# Mutating a nanobody against a sigma-70 factor

The target was the DNA-directed RNA polymerase sigma-70 factor from Bacteroidota.

Target sequence: MGDSEVIKMYLKYQSEQCFSLLYNRYVKKVYAKCISILKEESLARDATQEIFLKIFLNLIRFEEKARFSTWVYAITYNYCIDFLRRSKKAVELFSDDFDKITDIEDEVSDEVLLNMEIGQLKSVLDSLALGDRLMLLMKYQDDLSIKEISLIVSKSESAVKMQLKRAKAKAQKNRMILEENEKKSK

Starting nanobody, numbered sequentially along the chain: EVQLVESGGGVVQPGGSLRLSCAASGFTISNYVMYWYRQAAGIERELIASITMLFITDYVDSVKGRFTISRDNSENTMYLQMNSLRAEDTGLYYCAATEGFGLDEDDFYWGQGTLVTVSS

Co-folded model of the target and the binder:
């Protein structure tokens, strides 16, 4: 049974079972995003609870302008980013270092990222600014379309494409630096 | 030229209602997060409501249940329905817009503001 069907049944019958089904489908995914952004387990657990409260309170307003998963992810990212903004840590995490000079003549292949070992991939992603890391995770871990990402982050599709292009280039560059450092340490 | 123009402000008695509008030109609000800010005399401007491209809303506690933010992308306009107004709601109301996660208010597009006065 798809999300839209479960939501319609919940709104019509207010079945606790329908809410529990949606909760169980998304709770681990929401928590994983919260821990990736907030970095602390207690904050991520609290954020997960608050995010599901927001989902529940706003479910009647879900108009299917996007998939429910996209809508859930948007609530999740907005909550976590708003939390970081209020703590003033987000300025450091999203600061533009003026490294936008990267030439976009050639795209880095998606296969380069997909073929990395899990430990190497984690190190590379951790070396990126939060915005770039989240962009890559949304595209390649969550398998979101450019349009879905644009709705989640409230940017144009062209801006999302450009940020993804730059994030892939930075990830490839950082991977090469990490490999070179490992060679020198052996 | 990018512009945000607020309207609908005025004088109202406590318990009354007003509906503010924010009309955008020079850009399409459909790709933006839209905001309402409020500035009372002697106080820094504060965020009171926001609405995303997916129509996800958030409010400061002092206005929850009384104010409703909405947007009409086809008319390129955002609204703030203000009910059960109180004296402390008096101030200059600004609309604002940003593309993406708006971390620095200096990067926002800003309106000029519309004055709301709640007085007996």
């Amino acid at each position: 049974m798809g999300d839209s069907e479960v939501i319609k049944m919940y709104l019509k019958y207010q079945s606790e079972q329908c809410f529990s089904l949606l909760y169980n489908r998304y709770v681990k995914k929401v928590y994983a995003k919260c821990i990736s952004i907030l970095k602390e387990e207690s904050l991520a657990r609290d954020a997960t609870q608050e995010i599901f409260l927001k989902i529940f309170l706003n479910l009647i307003r879900f108009e299917e302008k996007a998939r429910f998963s996209t809508w859930v992810y948007a609530i999740t990212y907005n909550y976590c980013i708003d939390f970081l903004r209020r703590s003033k840590k987000a300025v450091e995490l999203f600061s533009d270092d003026f490294d936008k000079i990267t030439d976009i003549e050639d795209e880095v292949s998606d296969e380069v990222l997909l073929n990395m070992e899990i430990g190497q991939l984690k190190s590379v992603l951790d070396s990126l600014a939060l915005g770039d890391r989240l962009m890559l995770l949304m595209k390649y871990q969550d398998d979101l379309s450019i349009k879905e990402i644009s709705l989640i982050v409230s940017k144009s599709e062209s801006a999302v494409k450009m940020q993804l292009k730059r994030a892939k280039a930075k990830a490839q560059k950082n991977r090469m630096i990490l490999e070179e450092n490992e060679k020198k340490s052996k | 030229e990018v512009q945000l123009v607020e309207s609908g402000g005025g004088v109202v008695q406590p318990g009354g209602s007003l509906r503010l509008s924010c009309a955008a030109s020079g850009f399409t609000i459909s790709n933006y997060v839209m905001y309402w800010y409020r500035q009372a005399a002697g106080i820094e401007r504060e965020l009171i409501a926001s609405i995303t491209m997916l129509f996800i809303t958030d409010y400061v506690d002092s206005v929850k249940g009384r104010f409703t933010i909405s947007r009409d992308n086809s008319e390129n306009t955002m609204y703030l329905q203000m009910n059960s107004l109180r004296a402390e709601d008096t101030g200059l109301y600004y609309c604002a817009a940003t593309e993406g996660f708006g971390l620095d208010e200096d990067d926002f597009y800003w309106g000029q503001g519309t004055l709301v006065t709640v007085s007996s």

The structures and binding outcomes here are all predictions, with no experimental measurements behind them.

## Glu99→Pro

With the starting nanobody as the baseline, Glu99→Pro in CDR3 was predicted to be damaging. Neither version could be placed reliably on the target, so no contact explained the result. Proline removes a negative charge and restricts the backbone, and either change might have mattered.

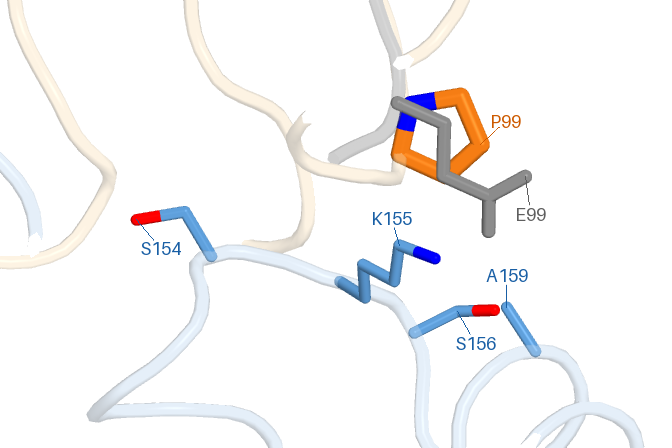
Glu99→Pro, with the old side chain in gray, the new one in orange, and target residues Ser154, Lys155, Ser156 and Ala159 in blue. In every panel, a dashed line is a polar contact in that particular model; a bond that most other predictions lack is treated as absent in the text.

## Glu99→Asp

Glu99→Asp gave a predicted loss. The binding pose remained uncertain, but aspartate keeps the charge on a shorter side chain, which suggested that charge alone was not enough here.

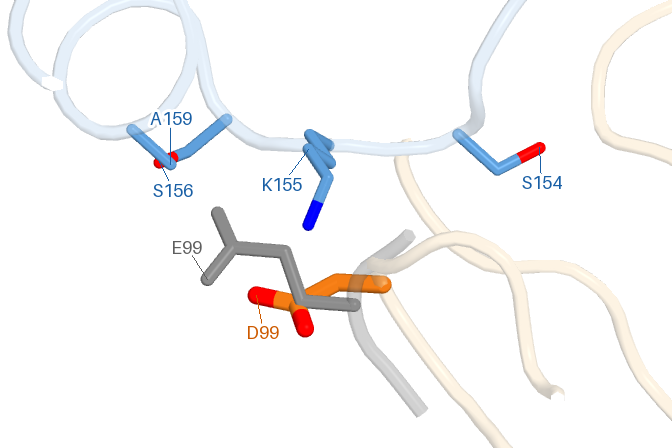
Glu99→Asp with target residues Ser154, Lys155, Ser156 and Ala159.

## Gly100→His

Next door in CDR3, Gly100→His was predicted to destabilize the complex. There were no dependable contacts to compare. Histidine adds bulk and limits the backbone freedom of glycine, which the loop may have needed.

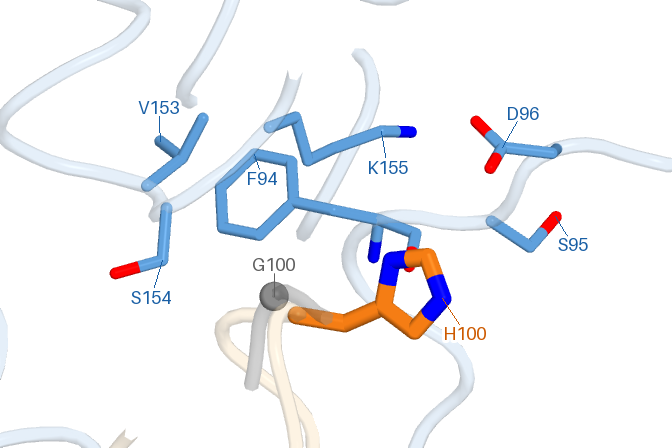
Gly100→His with target residues including Phe94, Val153 and Ser154.

## Phe55→Gly + Glu99→Pro

The double mutant Phe55→Gly + Glu99→Pro was predicted to be damaging. It removed an aromatic ring from CDR2 while constraining CDR3, and its placement was unresolved. Because the proline had been unfavorable alone, the effect of losing the ring remained unclear.

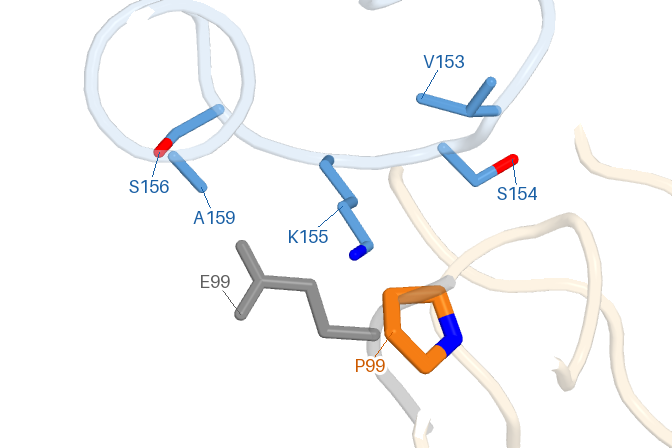
The Glu99→Pro half of the pair, with target residues including Val153, Ser154 and Lys155.

## Leu54→Lys

A predicted loss followed Leu54→Lys in CDR2. No trustworthy pose showed why, although a charged lysine would be costly to bury in a spot suited to leucine.

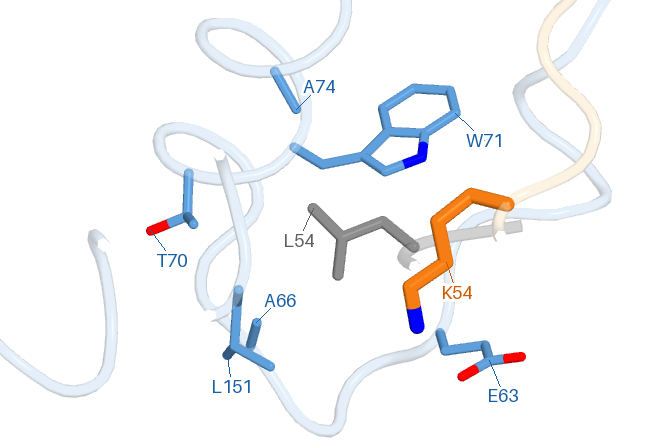
Leu54→Lys with target residues including Glu63, Trp71 and Leu151.

## Ile56→Val

Ile56→Val, also in CDR2, was predicted to destabilize the complex. Valine is similarly branched and hydrophobic but one carbon smaller. Poorer packing was a possible cause, though the geometry was too uncertain to confirm it.

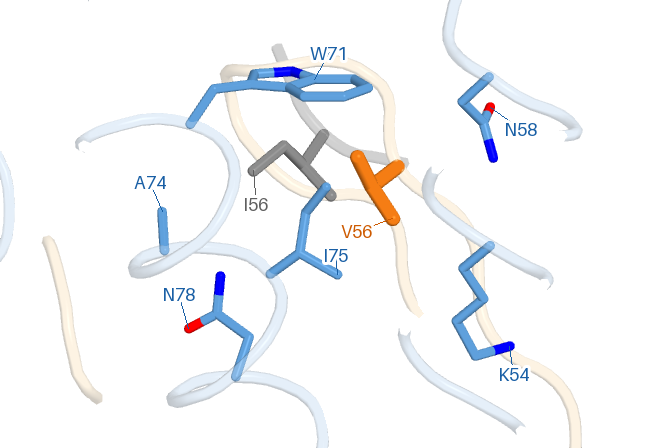
Ile56→Val with target residues including Lys54, Asn58, Trp71 and Ile75.

## Asn31→Asp + Glu99→Val

Combining Asn31→Asp + Glu99→Val produced a predicted loss. CDR1 acquired a negative charge while CDR3 gave one up. Without a reliable pose or either single mutant, the effects could not be separated.

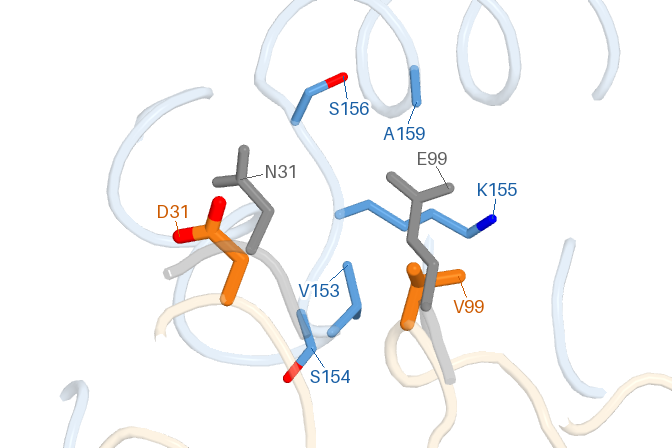
Asn31→Asp + Glu99→Val with target residues including Ser154, Lys155 and Ser156.

## Asp58→Tyr + Glu99→Asp

The pair Asp58→Tyr + Glu99→Asp was predicted to be damaging. It swapped a small CDR2 acid for a large aromatic residue, alongside a CDR3 mutation already unfavorable alone. The binding mode stayed undefined, and so did the tyrosine's contribution.

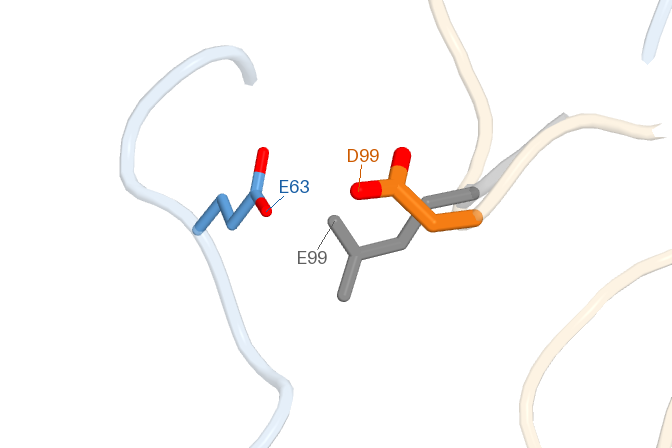
Glu99→Asp with target residue Glu63, showing the old binder laid onto the new pose.

## Met53→Gly

Met53→Gly was predicted to destabilize the complex. Deleting this CDR2 side chain could have cost packing surface or loosened the loop, but the model was too unsure to distinguish the two.

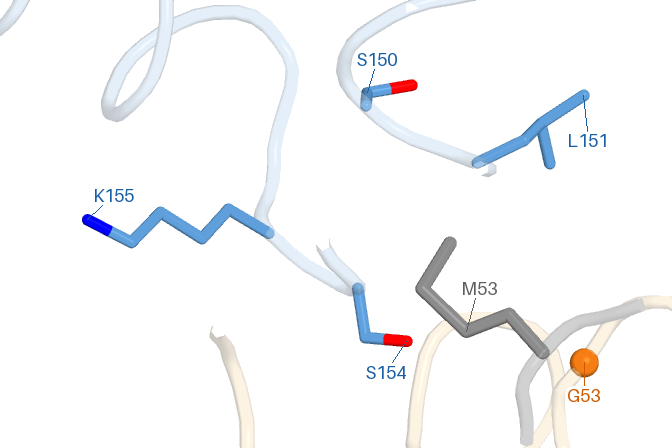
Met53→Gly with target residues Ser150, Leu151, Ser154 and Lys155.

## Phe55→Leu + Asp58→Thr

For Phe55→Leu + Asp58→Thr, the result was a predicted loss. CDR2 gave up both an aromatic ring and a negative charge, and no credible contacts indicated which mattered.

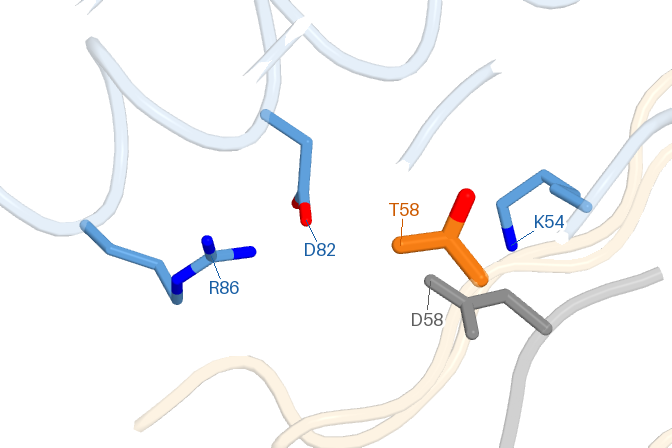
The Asp58→Thr half of the pair, with target residues Lys54, Asp82 and Arg86.

## Leu54→Ile

Leu54→Ile was predicted to be damaging, leaving the starting nanobody as the baseline. The pose was again unresolved. Since isoleucine matches leucine in size and is also hydrophobic, the result hinted that side-chain shape counted here.

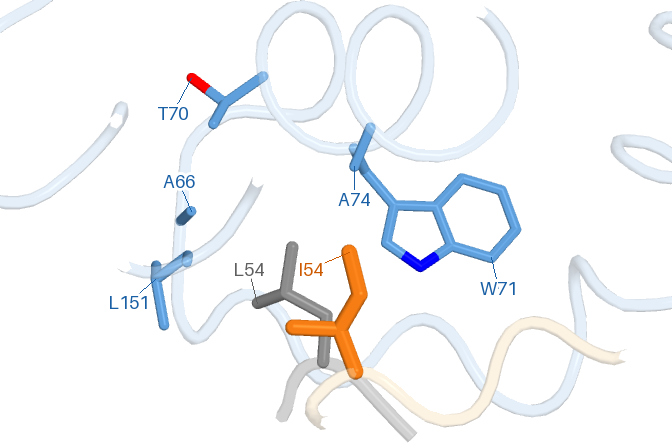
Leu54→Ile with target residues including Trp71, Ala74 and Leu151.

## Val33→Ala

Val33→Ala in CDR1 brought a large predicted gain and became the new baseline. Where the valine version had no reliable placement, this mutant settled into a defined pose, with its Ala33 just grazing the target's Ser154.

So faint a contact could hardly explain so large a change. More plausibly, valine's extra methyl groups had crowded the target or the nanobody's neighboring loops, and alanine left room for the rest of the interface to form.

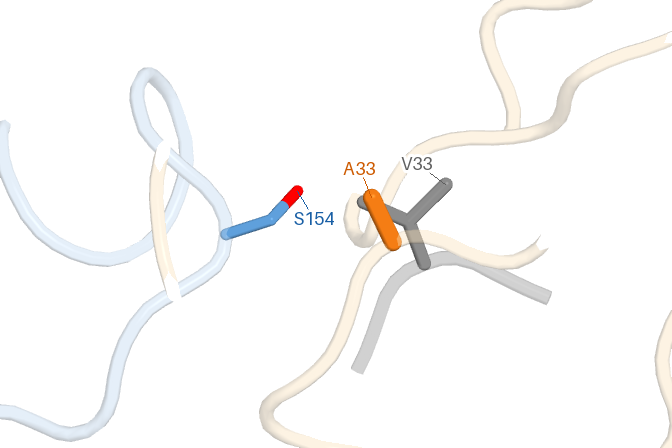
Val33→Ala with target residue Ser154.

## Glu99→Pro on the Ala33 baseline

With Ala33 in place, Glu99→Pro was predicted to be severely damaging. The baseline's Glu99 had rested against the target's Lys155, whereas the mutant no longer had a dependable pose at all. Beyond removing an acid beside a lysine, proline may have distorted CDR3 enough to unseat the whole nanobody.

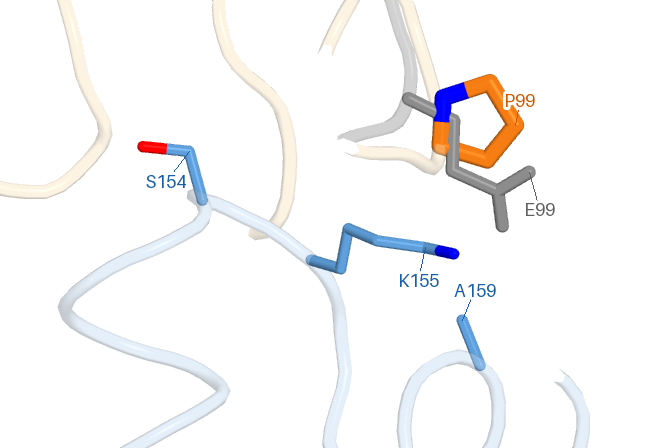
Glu99→Pro with target residues Ser154, Lys155 and Ala159.

## Ser50→Gly

Ser50→Gly in CDR2 was predicted to destabilize the complex. Serine had lightly touched the target's Asp82, while glycine made no consistent contact. The nanobody's framework residue Leu47 also lost its packing against target Arg86, suggesting that the disturbance spread beyond the mutated position.

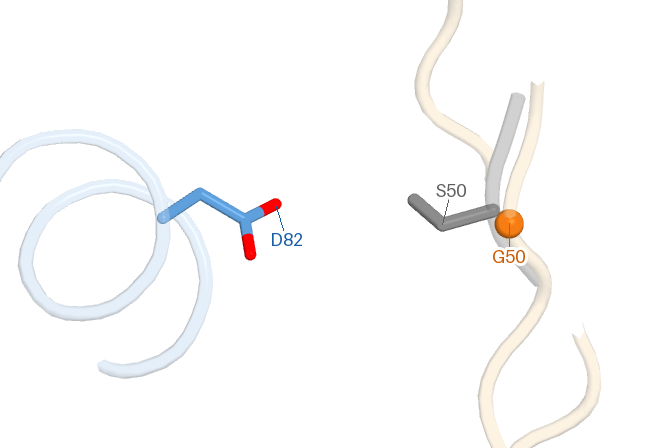
Ser50→Gly with target residue Asp82.

## Tyr32→Ala

Tyr32→Ala in CDR1 gave a predicted loss. Both side chains merely brushed the target's Ser154, so the local contact did not explain it. Elsewhere, the nanobody's Gly100 gained a backbone-to-backbone hydrogen bond with target Val153, while its Leu47 came away from target Arg86. The ring may have supported the loops in a way that influenced how the nanobody sat.

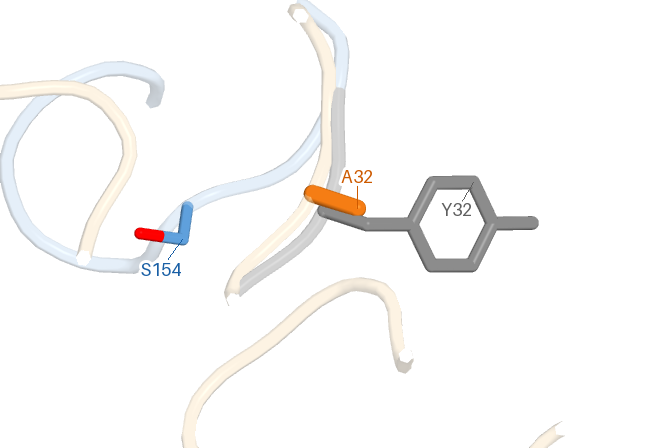
Tyr32→Ala with target residue Ser154.

## Thr52→Asn

The CDR2 mutation Thr52→Asn was predicted to be damaging. Threonine had packed against the target's Asn78, but asparagine only skimmed target residues Ala74, Asn78 and Ser154. The compact, branched threonine probably fitted better.

Once more, the nanobody gained the backbone hydrogen bond from its Gly100 to target Val153 and lost the packing of its Leu47 on target Arg86. An added hydrogen bond did not guarantee a better predicted interface.

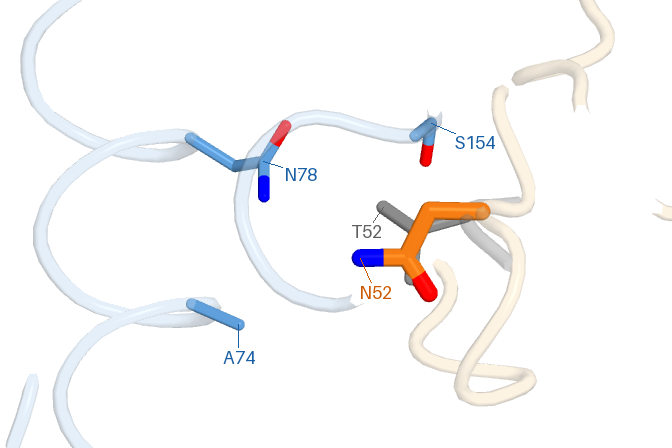
Thr52→Asn with target residues Ala74, Asn78 and Ser154.

## Met53→Tyr + Glu105→Gly

Met53→Tyr + Glu105→Gly was predicted to be advantageous, and both mutations joined the baseline. Met53 had lain against the target's Leu151, Ser154 and Lys155, with a backbone hydrogen bond to Ser154. Tyr53 still packed against Ser154 but made hydrogen bonds to target Asn78 and the backbone of target Ile152. In CDR3, Glu105 had made only glancing contact with target Lys100, and glycine made none that persisted.

The surroundings shifted too. The nanobody's Asn31 traded packing on target Ser156 for a backbone hydrogen bond to Ser154, and its Tyr35 gained packing and a hydrogen bond with target Asp82. Its Leu54 and Ile56 lost their packing on target Leu151 and Trp71, respectively.

Tyrosine's ring and hydroxyl seemed well suited to this partly polar site, but neither mutation was tried alone, so the credit belonged to the pair.

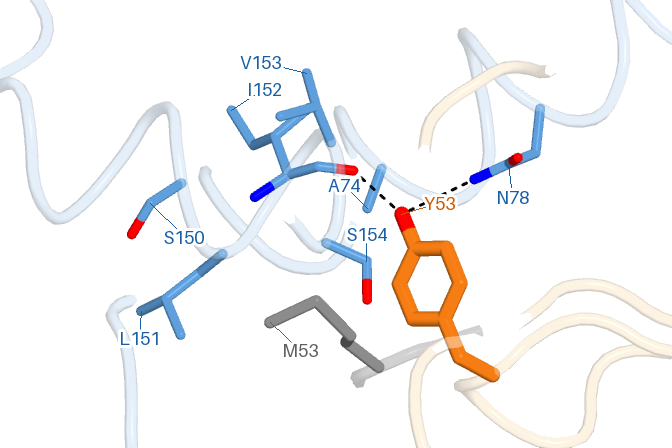
The Met53→Tyr half of the pair, with target residues including Asn78, Ile152 and Ser154.

## Val33→Ala + Met53→Tyr + Glu105→Gly

The best design carried Val33→Ala + Met53→Tyr + Glu105→Gly. It represented a large predicted gain over the start, with an interface modelled at moderate confidence.

Final nanobody: EVQLVESGGGVVQPGGSLRLSCAASGFTISNYAMYWYRQAAGIERELIASITYLFITDYVDSVKGRFTISRDNSENTMYLQMNSLRAEDTGLYYCAATEGFGLDGDDFYWGQGTLVTVSS

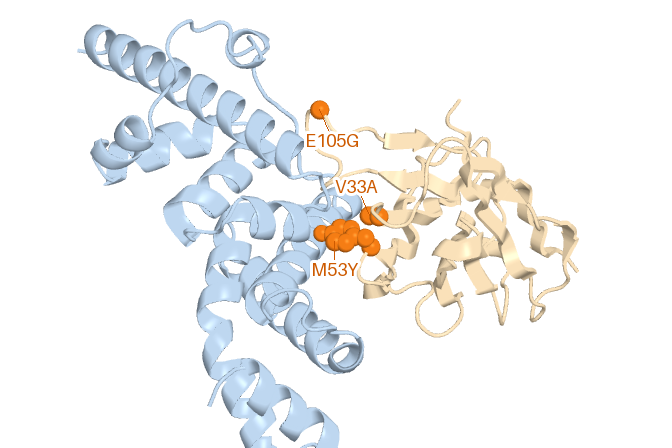
The whole final complex, with the target in pale blue, the binder in pale orange, and side chains that differ from the start as orange spheres.

## What the predictions favored

The clearest preference was for a small side chain at nanobody position 33. Tyrosine at 53, paired with glycine at 105, was also favored, and its hydrogen bonds linked target Asn78 and Ile152, which lie far apart in sequence.

Hydrophobic loop residues carried much of the final modelled interface. In CDR3, Phe101 nestled among the target's Tyr77, Asn78, Ile81, Leu134, Ile152 and Val153, while the nanobody's Leu103 covered target Ile81, Leu130 and Gly131. Neither was mutated, so their importance was inferred from contacts alone. In CDR2, Thr52 met target Asn78, Leu54 met target Trp71, Phe55 met target Arg61, and Ile56 met target Lys54, Asn58 and Ile75.

The target's positive charges were matched by acidic side chains. Salt bridges joined the nanobody's Glu44 to target Lys88, its Asp58 to target Lys54 and Arg86, and its Asp106 to target Lys155. Its Tyr35 hydrogen-bonded to target Asp82 and Arg85, and its backbone supplied further hydrogen bonds at Asn31, Thr57, Phe101 and Gly102.

The predictions argued most strongly against valine at nanobody position 33 and proline at 99. They also disfavored trimming Tyr32 or Ser50, despite their faint contacts, and replacing Thr52 with asparagine. More tentatively, given the unresolved poses, they favored keeping Leu54, Ile56, Glu99 and Gly100 and avoiding glycine at 53. At positions 54, 56 and 99, even a close chemical relative brought a predicted loss.